Biochemist: The target is a MerR family DNA-binding transcriptional regulator from Cryobacterium, possibly one domain of it. The site is mostly helical, mixing nonpolar and charged side chains.

Target: MLIGEFAERTGLSQRTVRHYDEIHILQASGRSDSGYRLYAPADLDRARIIRSLRALSLTHPEIKDALTTLDLVDSDPDATVSTIRRDLAILISDIEARECSLREQVRVASGFVDLLRSL

Starting minibinder: SQEERYRQRLRDLGELRRDLRRLLRRRGMSPSDAAEIADAVLAAVIRIVLRKEGIDDDDAADAFADFLRAAARS

Computed backbone of the complex, before any changes:
């Protein structure tokens, strides 16, 4: 789809869509024979992700950093998944090893809820 | 209200997780692999948000683990 339809379906301005292409957080999937930007259905999903990250107050550099893992999937998806599975397992194991009382676990969970309320 | 802003933030995080999983599924990943990568991206996002509030990386890791446990109970 061309930039006009893409902007309408994402709720972004055409200026914002061009800017995101320039700073490499949302690049057009291709070009038409006339050189116009072309966007694919997966670009809609990425645009929605970027909107959610902006609503959570991430800056454009932070959005780029947060999406780095996502961008690596295209080059070697099996290696990326294996690394992420290992890192998540280590994170969960570290949390479990640090838990030593029911009160501390309840305080951590309650603290997370209170923190989200403050955001 | 503060509670409404809090609930909106939770909806935003939930939509982010769903959109990440949809994108990864469209790239050909299995449902379980898509969920794992989406959760890794979400952990990075939560760490960034909490760091802006002065929360260190260890507390952010605890908060993300609690989020994952809550999501798993659904």
């Amino acid at each position: 789809m061309l930039i006009g339809e893409f902007a309408e379906r994402t709720g972004l301005s055409q200026r914002t869509v061009r800017h995101y292409d320039e700073i490499h957080i949302l690049q057009a999937s291709g070009r038409s024979d006339s050189g116009y930007r072309l966007y694919a259905p997966a670009d809609l999903d990425r645009a929605r992700i970027i909107r959610s990250l902006r609503a959570l107050s991430l800056t454009h550099p932070e959005i780029k950093d947060a999406l780095t893992t996502l961008d690596l999937v295209d080059s070697d998806p099996d290696a990326t998944v294996s690394t992420i599975r290992r890192d998540l397992a280590i994170l969960i194991s570290d949390i479990e090893a640090r838990e030593c009382s029911l009160r501390e676990q309840v305080r951590v969970a309650s603290g997370f809820v209170d923190l989200l309320r403050s955001l | 209200s503060q509670e409404e802003r809090y609930r909106q933030r939770l909806r935003d995080l939930g939509e982010l997780r769903r959109d990440l999983r949809r994108l990864l599924r469209r790239r050909g990943m299995s449902p379980s692999d898509a969920a794992e990568i989406a959760d890794a991206v979400l952990a990075a996002v939560i760490r960034i948000v909490l760091r802006k509030e002065g929360i260190d990386d260890d507390d952010a890791a605890d908060a993300f683990a609690d989020f994952l446990r809550a999501a798993a109970r659904s």

Structural biologist: All structures and binding outcomes here are computed predictions, not measurements. Each design is compared with the running best, initially this minibinder.

Biochemist: What does D to N at position 62 of the binder do?

Structural biologist: D62, in helix 3, grazes target I95. Predicted binding is about the same, so the substitution is dropped. Asparagine only brushes target I95 and R98, suggesting that the charge matters little.

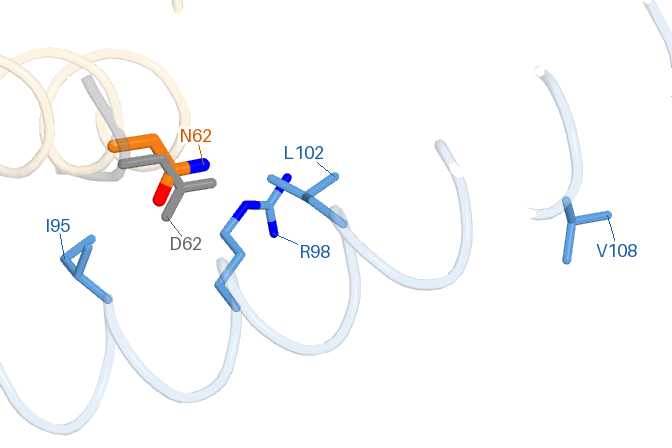
D to N at position 62 near target I95 and R98, with the old side chain gray, the new orange and the target blue. Here and below, any dashes link polar atoms that lie close in one sampled model; only those that persist from model to model count as bonds in the text.

Biochemist: And E to K at position 36, with K to Y at position 52?

Structural biologist: In helix 2, E36 forms a salt bridge with target R85; K52 forms one with target E62 and hydrogen-bonds to target S57's backbone. The design is predicted to bind far more weakly and is discarded. No reliable complex emerges. Lysine may repel R85, and tyrosine cannot form a salt bridge, but their effects are inseparable.

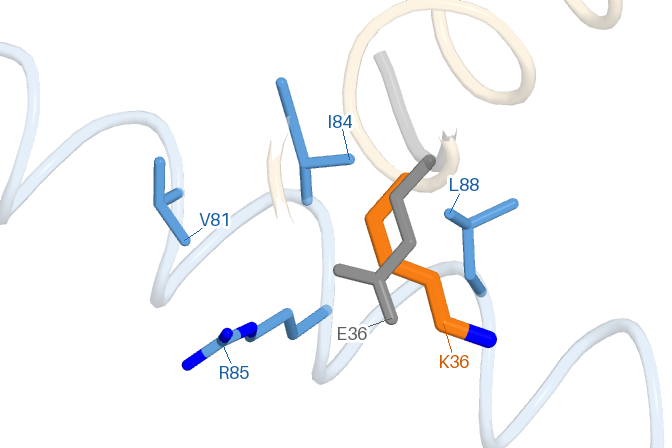
E to K at position 36, near target R85.

Biochemist: What about D to N at position 19?

Structural biologist: D19, in helix 1, rests against target I49. No real change is expected, and the running best stands. Asparagine hydrogen-bonds to target S52 instead, apparently an even trade.

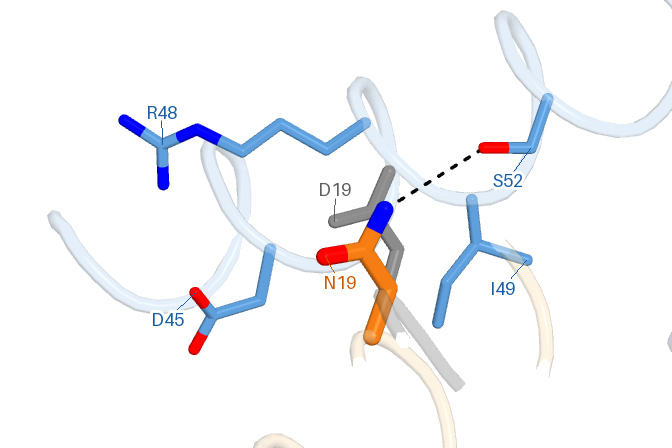
D to N at position 19, near target I49 and S52.

Biochemist: D to Y at position 33, with V to Q at position 41?

Structural biologist: In helix 2, D33 touches target V81 and pairs with target R85, while V41 meets target T69. The combination is expected to hurt and is set aside. The binder shifts, with tyrosine against target P77 and V81 and glutamine hydrogen-bonded to target A66's backbone. These may not repay the lost salt bridge.

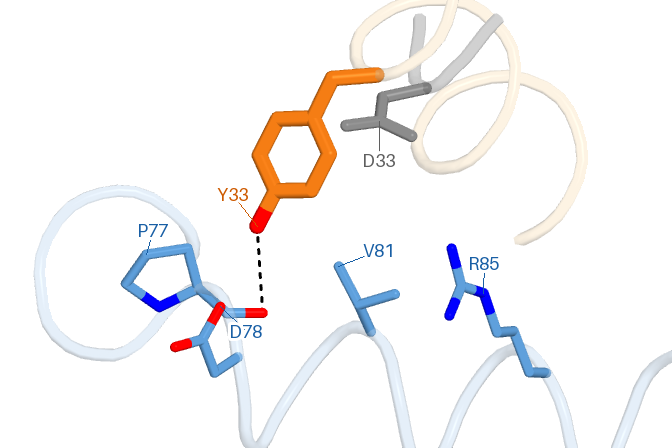
D to Y at position 33, near target P77, V81 and R85.

Biochemist: How does A to M at position 40 fare?

Structural biologist: A40, in helix 2, contacts target I84. Predicted binding holds level, so alanine stays. Methionine also reaches target D87 and L88, so there seems to be room but little to gain.

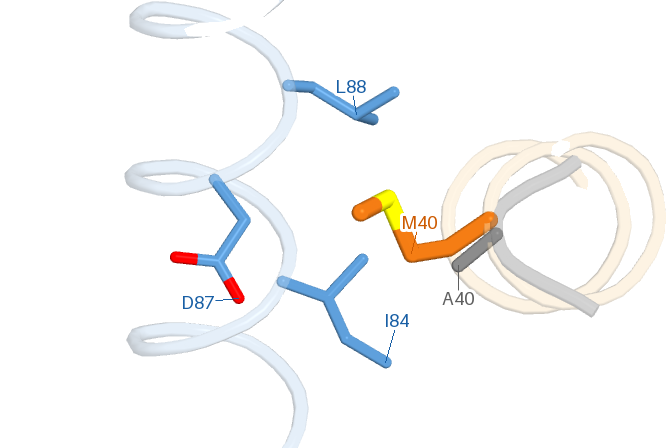
A to M at position 40, near target I84, D87 and L88.

Biochemist: Take L to M at position 10, with D to F at position 62.

Structural biologist: L10, in helix 1, has no stable target contact, and D62 skims target I95. This design is predicted to bind more tightly and becomes the running best. Methionine stays clear, while phenylalanine lies against target R98, E99 and L102. The ring plausibly covers leucine and the nonpolar stems of the charged side chains, though neither substitution is isolated.

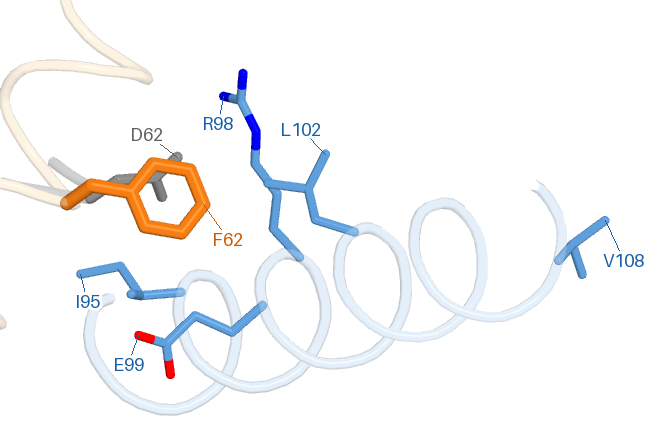
D to F at position 62, near target R98, E99 and L102.

Biochemist: L to Y at position 16, with L to M at position 20?

Structural biologist: Both sit in helix 1, L16 against target I49, S52 and L53, and L20 against target I49 and L70. Together they are expected to hurt badly and are dropped. The binder has no dependable placement; tyrosine may be too bulky or polar for this patch, though methionine could contribute.

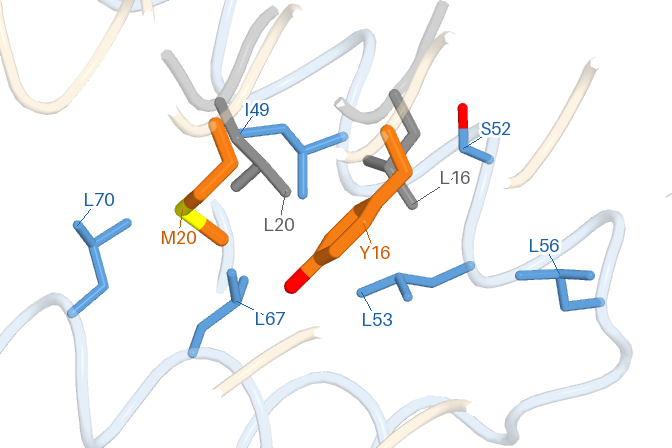
L to Y at position 16 and L to M at position 20, near target I49, L53 and L70.

Biochemist: What of L to E at position 16, with R to L at position 27?

Structural biologist: L16 covers that same patch, and R27, in helix 1, pairs with target D74. Far weaker binding is predicted, so neither is kept. The complex is uncertain; burying a charge and losing a salt bridge could both be costly.

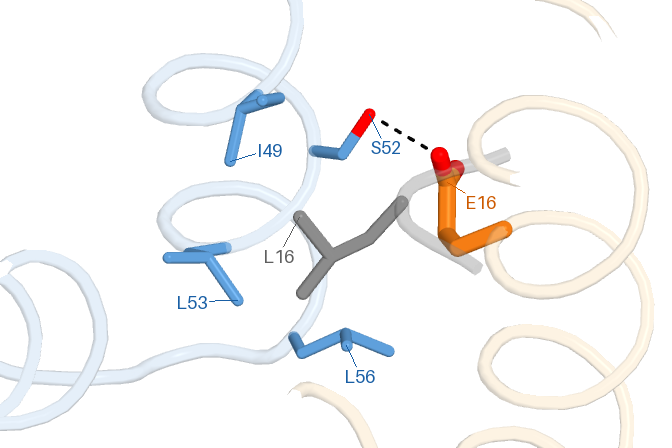
L to E at position 16, near target I49, S52 and L53.

Biochemist: I to F at position 37, with R to D at position 69?

Structural biologist: I37, in helix 2, nestles among target V73, V81 and I84; R69, in helix 3, pairs with target E99. The design is predicted to bind much more weakly and is rejected. Phenylalanine trades target V81 for L70, aspartate makes no lasting contact, and binder F62 loses target E99. Crowding by the ring or repulsion from E99 could be responsible.

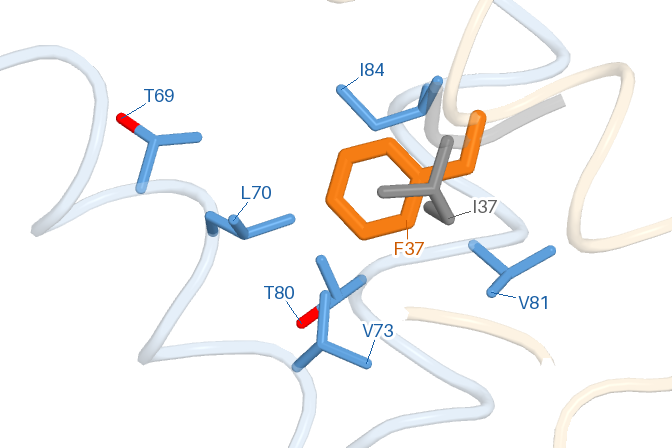
I to F at position 37, near target L70, V73, V81 and I84.

Biochemist: And E to A at position 36?

Structural biologist: E36 leans on target R85 and forms a salt bridge with it. The substitution is expected to help and joins the running best. Alanine still touches R85, which now hydrogen-bonds to binder S32's side chain and backbone. Perhaps the smaller residue lets the arginine settle better.

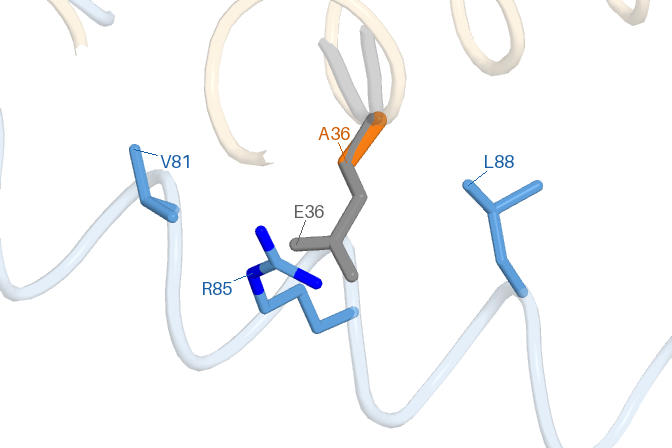
E to A at position 36, near target R85.

Biochemist: M to L at position 29?

Structural biologist: M29, in the loop after helix 1, touches target V73. The prediction hardly moves, and methionine remains. Leucine makes the same contact, so either nonpolar shape seems adequate.

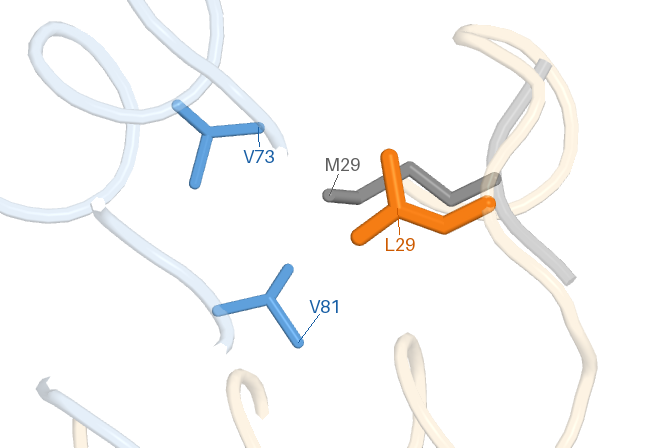
M to L at position 29, near target V73.

Biochemist: What happens with R to Y at position 69?

Structural biologist: R69 has its salt bridge with target E99. Binding is predicted to stay about level, so the running best is unchanged. Tyrosine finds no consistent partner, suggesting that this bridge is dispensable.

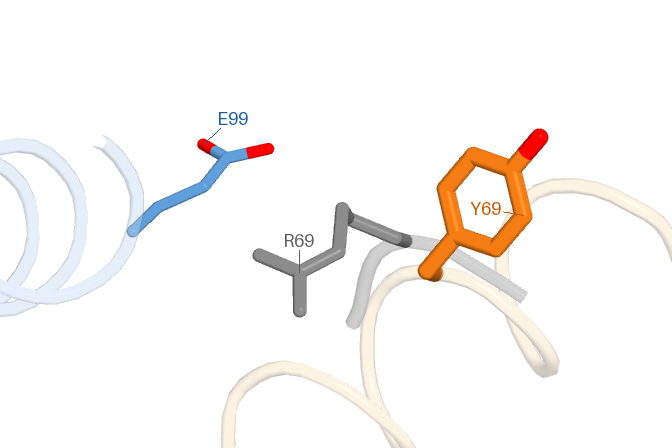
R to Y at position 69, near target E99.

Biochemist: And A to D at position 61?

Structural biologist: A61, in helix 3, contacts target I95. Tighter binding is predicted, making this the running best. Aspartate touches target L91 as well, and binder D58 swaps its salt bridge with target R98 for a backbone hydrogen bond. Negative charge near that arginine may be favorable.

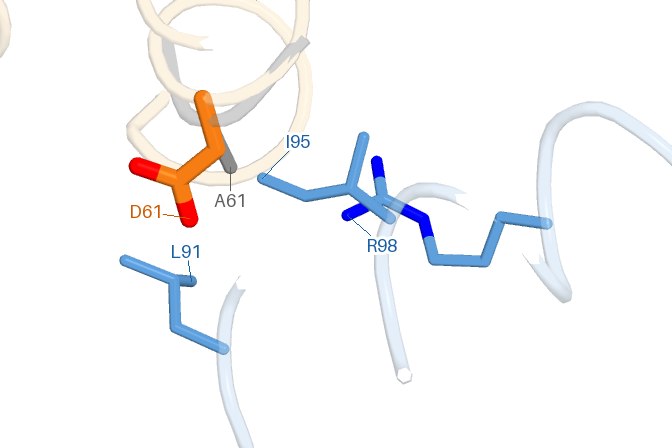
A to D at position 61, near target L91, I95 and R98.

Biochemist: L to M at position 20, with L to V at position 24?

Structural biologist: Both helix 1 leucines touch target L70, and L20 also meets target I49. The pair is expected to make little difference and is left out. Methionine keeps only I49, and valine grazes L70. This tolerance points toward tyrosine as the earlier problem at position 16.

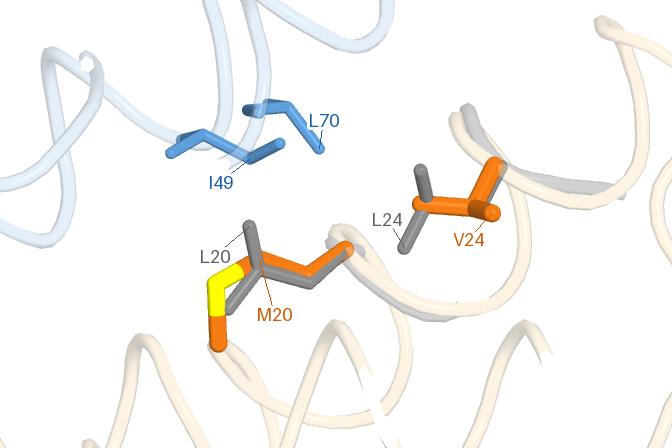
L to M at position 20 and L to V at position 24, near target I49 and L70.

Biochemist: What about L to E at position 16 alone?

Structural biologist: L16 sits on target I49, S52 and L53. This is expected to hurt severely, so leucine stays. No credible binding arrangement appears, probably because a carboxylate cannot shed its water cheaply against this largely nonpolar patch.

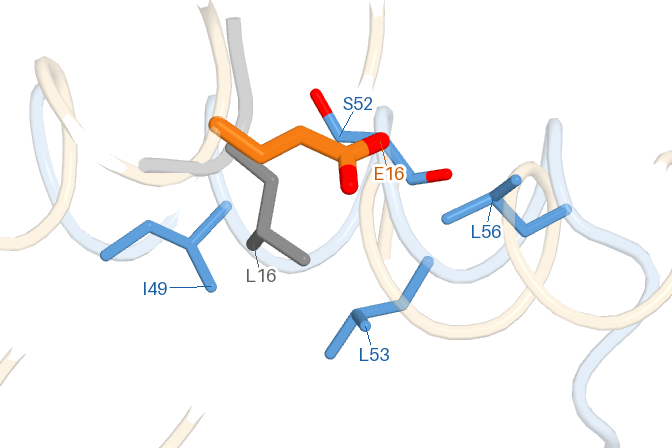
L to E at position 16, laid onto the earlier design's pose, near target I49, S52 and L53.

Biochemist: K to E at position 52, with F to K at position 62?

Structural biologist: K52 engages target E62 and the S57 backbone; F62 covers target I95, R98, E99 and L102. The design is predicted to bind more weakly and is not kept. Glutamate sits near the like-charged target E62, and lysine only skims target I95 and E99. Repulsion and lost packing could each contribute.

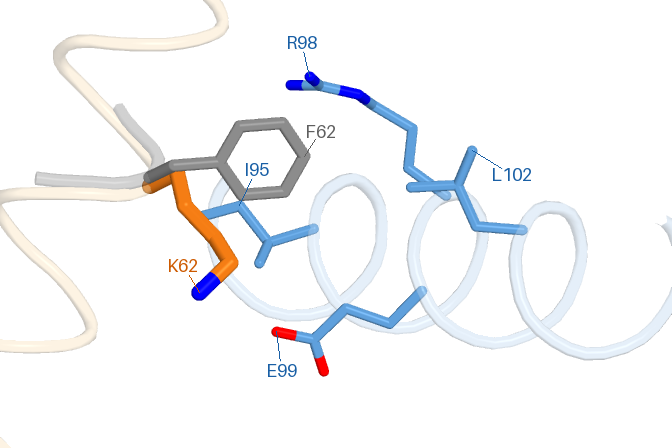
F to K at position 62, near target I95, R98, E99 and L102.

Biochemist: And D to Y at position 33 alone?

Structural biologist: D33 contacts target V81 and pairs with target R85. Much weaker binding is predicted, so aspartate remains. Tyrosine touches both and hydrogen-bonds to target D78, but the salt bridge goes, along with binder S32's backbone bond and binder A36's contact to R85. Disturbing that network is the likely cost.

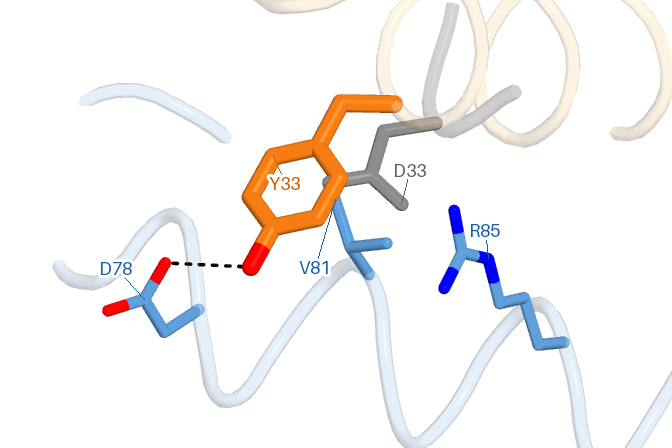
D to Y at position 33, near target D78, V81 and R85.

Biochemist: M to L at position 29, with I to V at position 48?

Structural biologist: M29 touches target V73, and I48, in helix 2, meets target L58 and E62. The pair is expected to help and is carried forward. Both retain those partners, while binder K52 loses its hydrogen bond to target S57, so the contacts don't explain the gain. Leucine's earlier neutrality hints at valine, but the background differs.

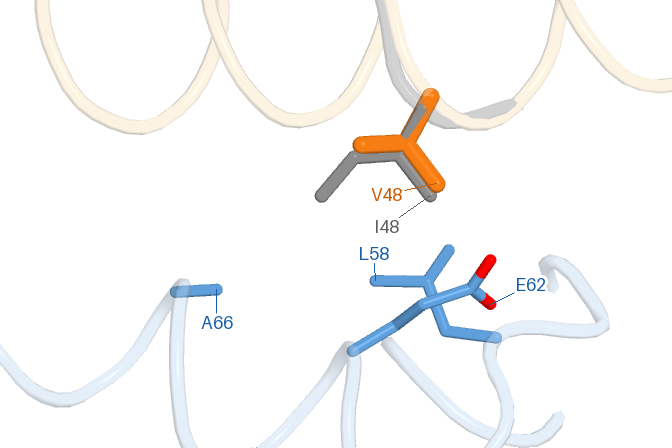
I to V at position 48, near target L58 and E62.

Biochemist: Which design is best overall?

Structural biologist: That one, predicted to bind far more tightly than the start, with a confidently modelled interface. It carries M10, L29, A36, V48, D61 and F62, and its D61 forms a salt bridge with target R98.

Final minibinder: SQEERYRQRMRDLGELRRDLRRLLRRRGLSPSDAAAIADAVLAAVIRVVLRKEGIDDDDADFAFADFLRAAARS

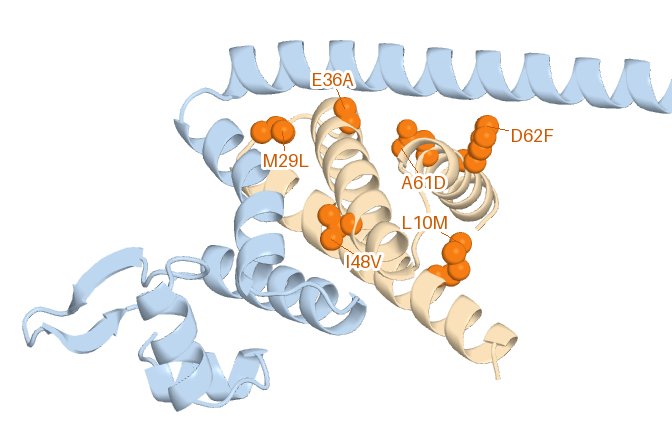
The final complex, target pale blue and binder pale orange, with side chains that differ from the start as orange spheres.

Biochemist: What does this target want from a binder?

Structural biologist: The predictions favor leucine at binder position 16, against target I49 and L53, and aspartate at 33 with a small residue at 36, around target R85. They also favor aspartate at 61, near target R98. Evidence from paired substitutions supports isoleucine at binder position 37, valine at 48, lysine at 52 facing target E62, and phenylalanine at 62 reaching target L102. Binder positions 19, 20, 24, 29 and 40 tolerate the changes tried. The predictions argue against glutamate at 16 and tyrosine at 33 and, less directly, against rings at 16 or 37 and like charges facing each other.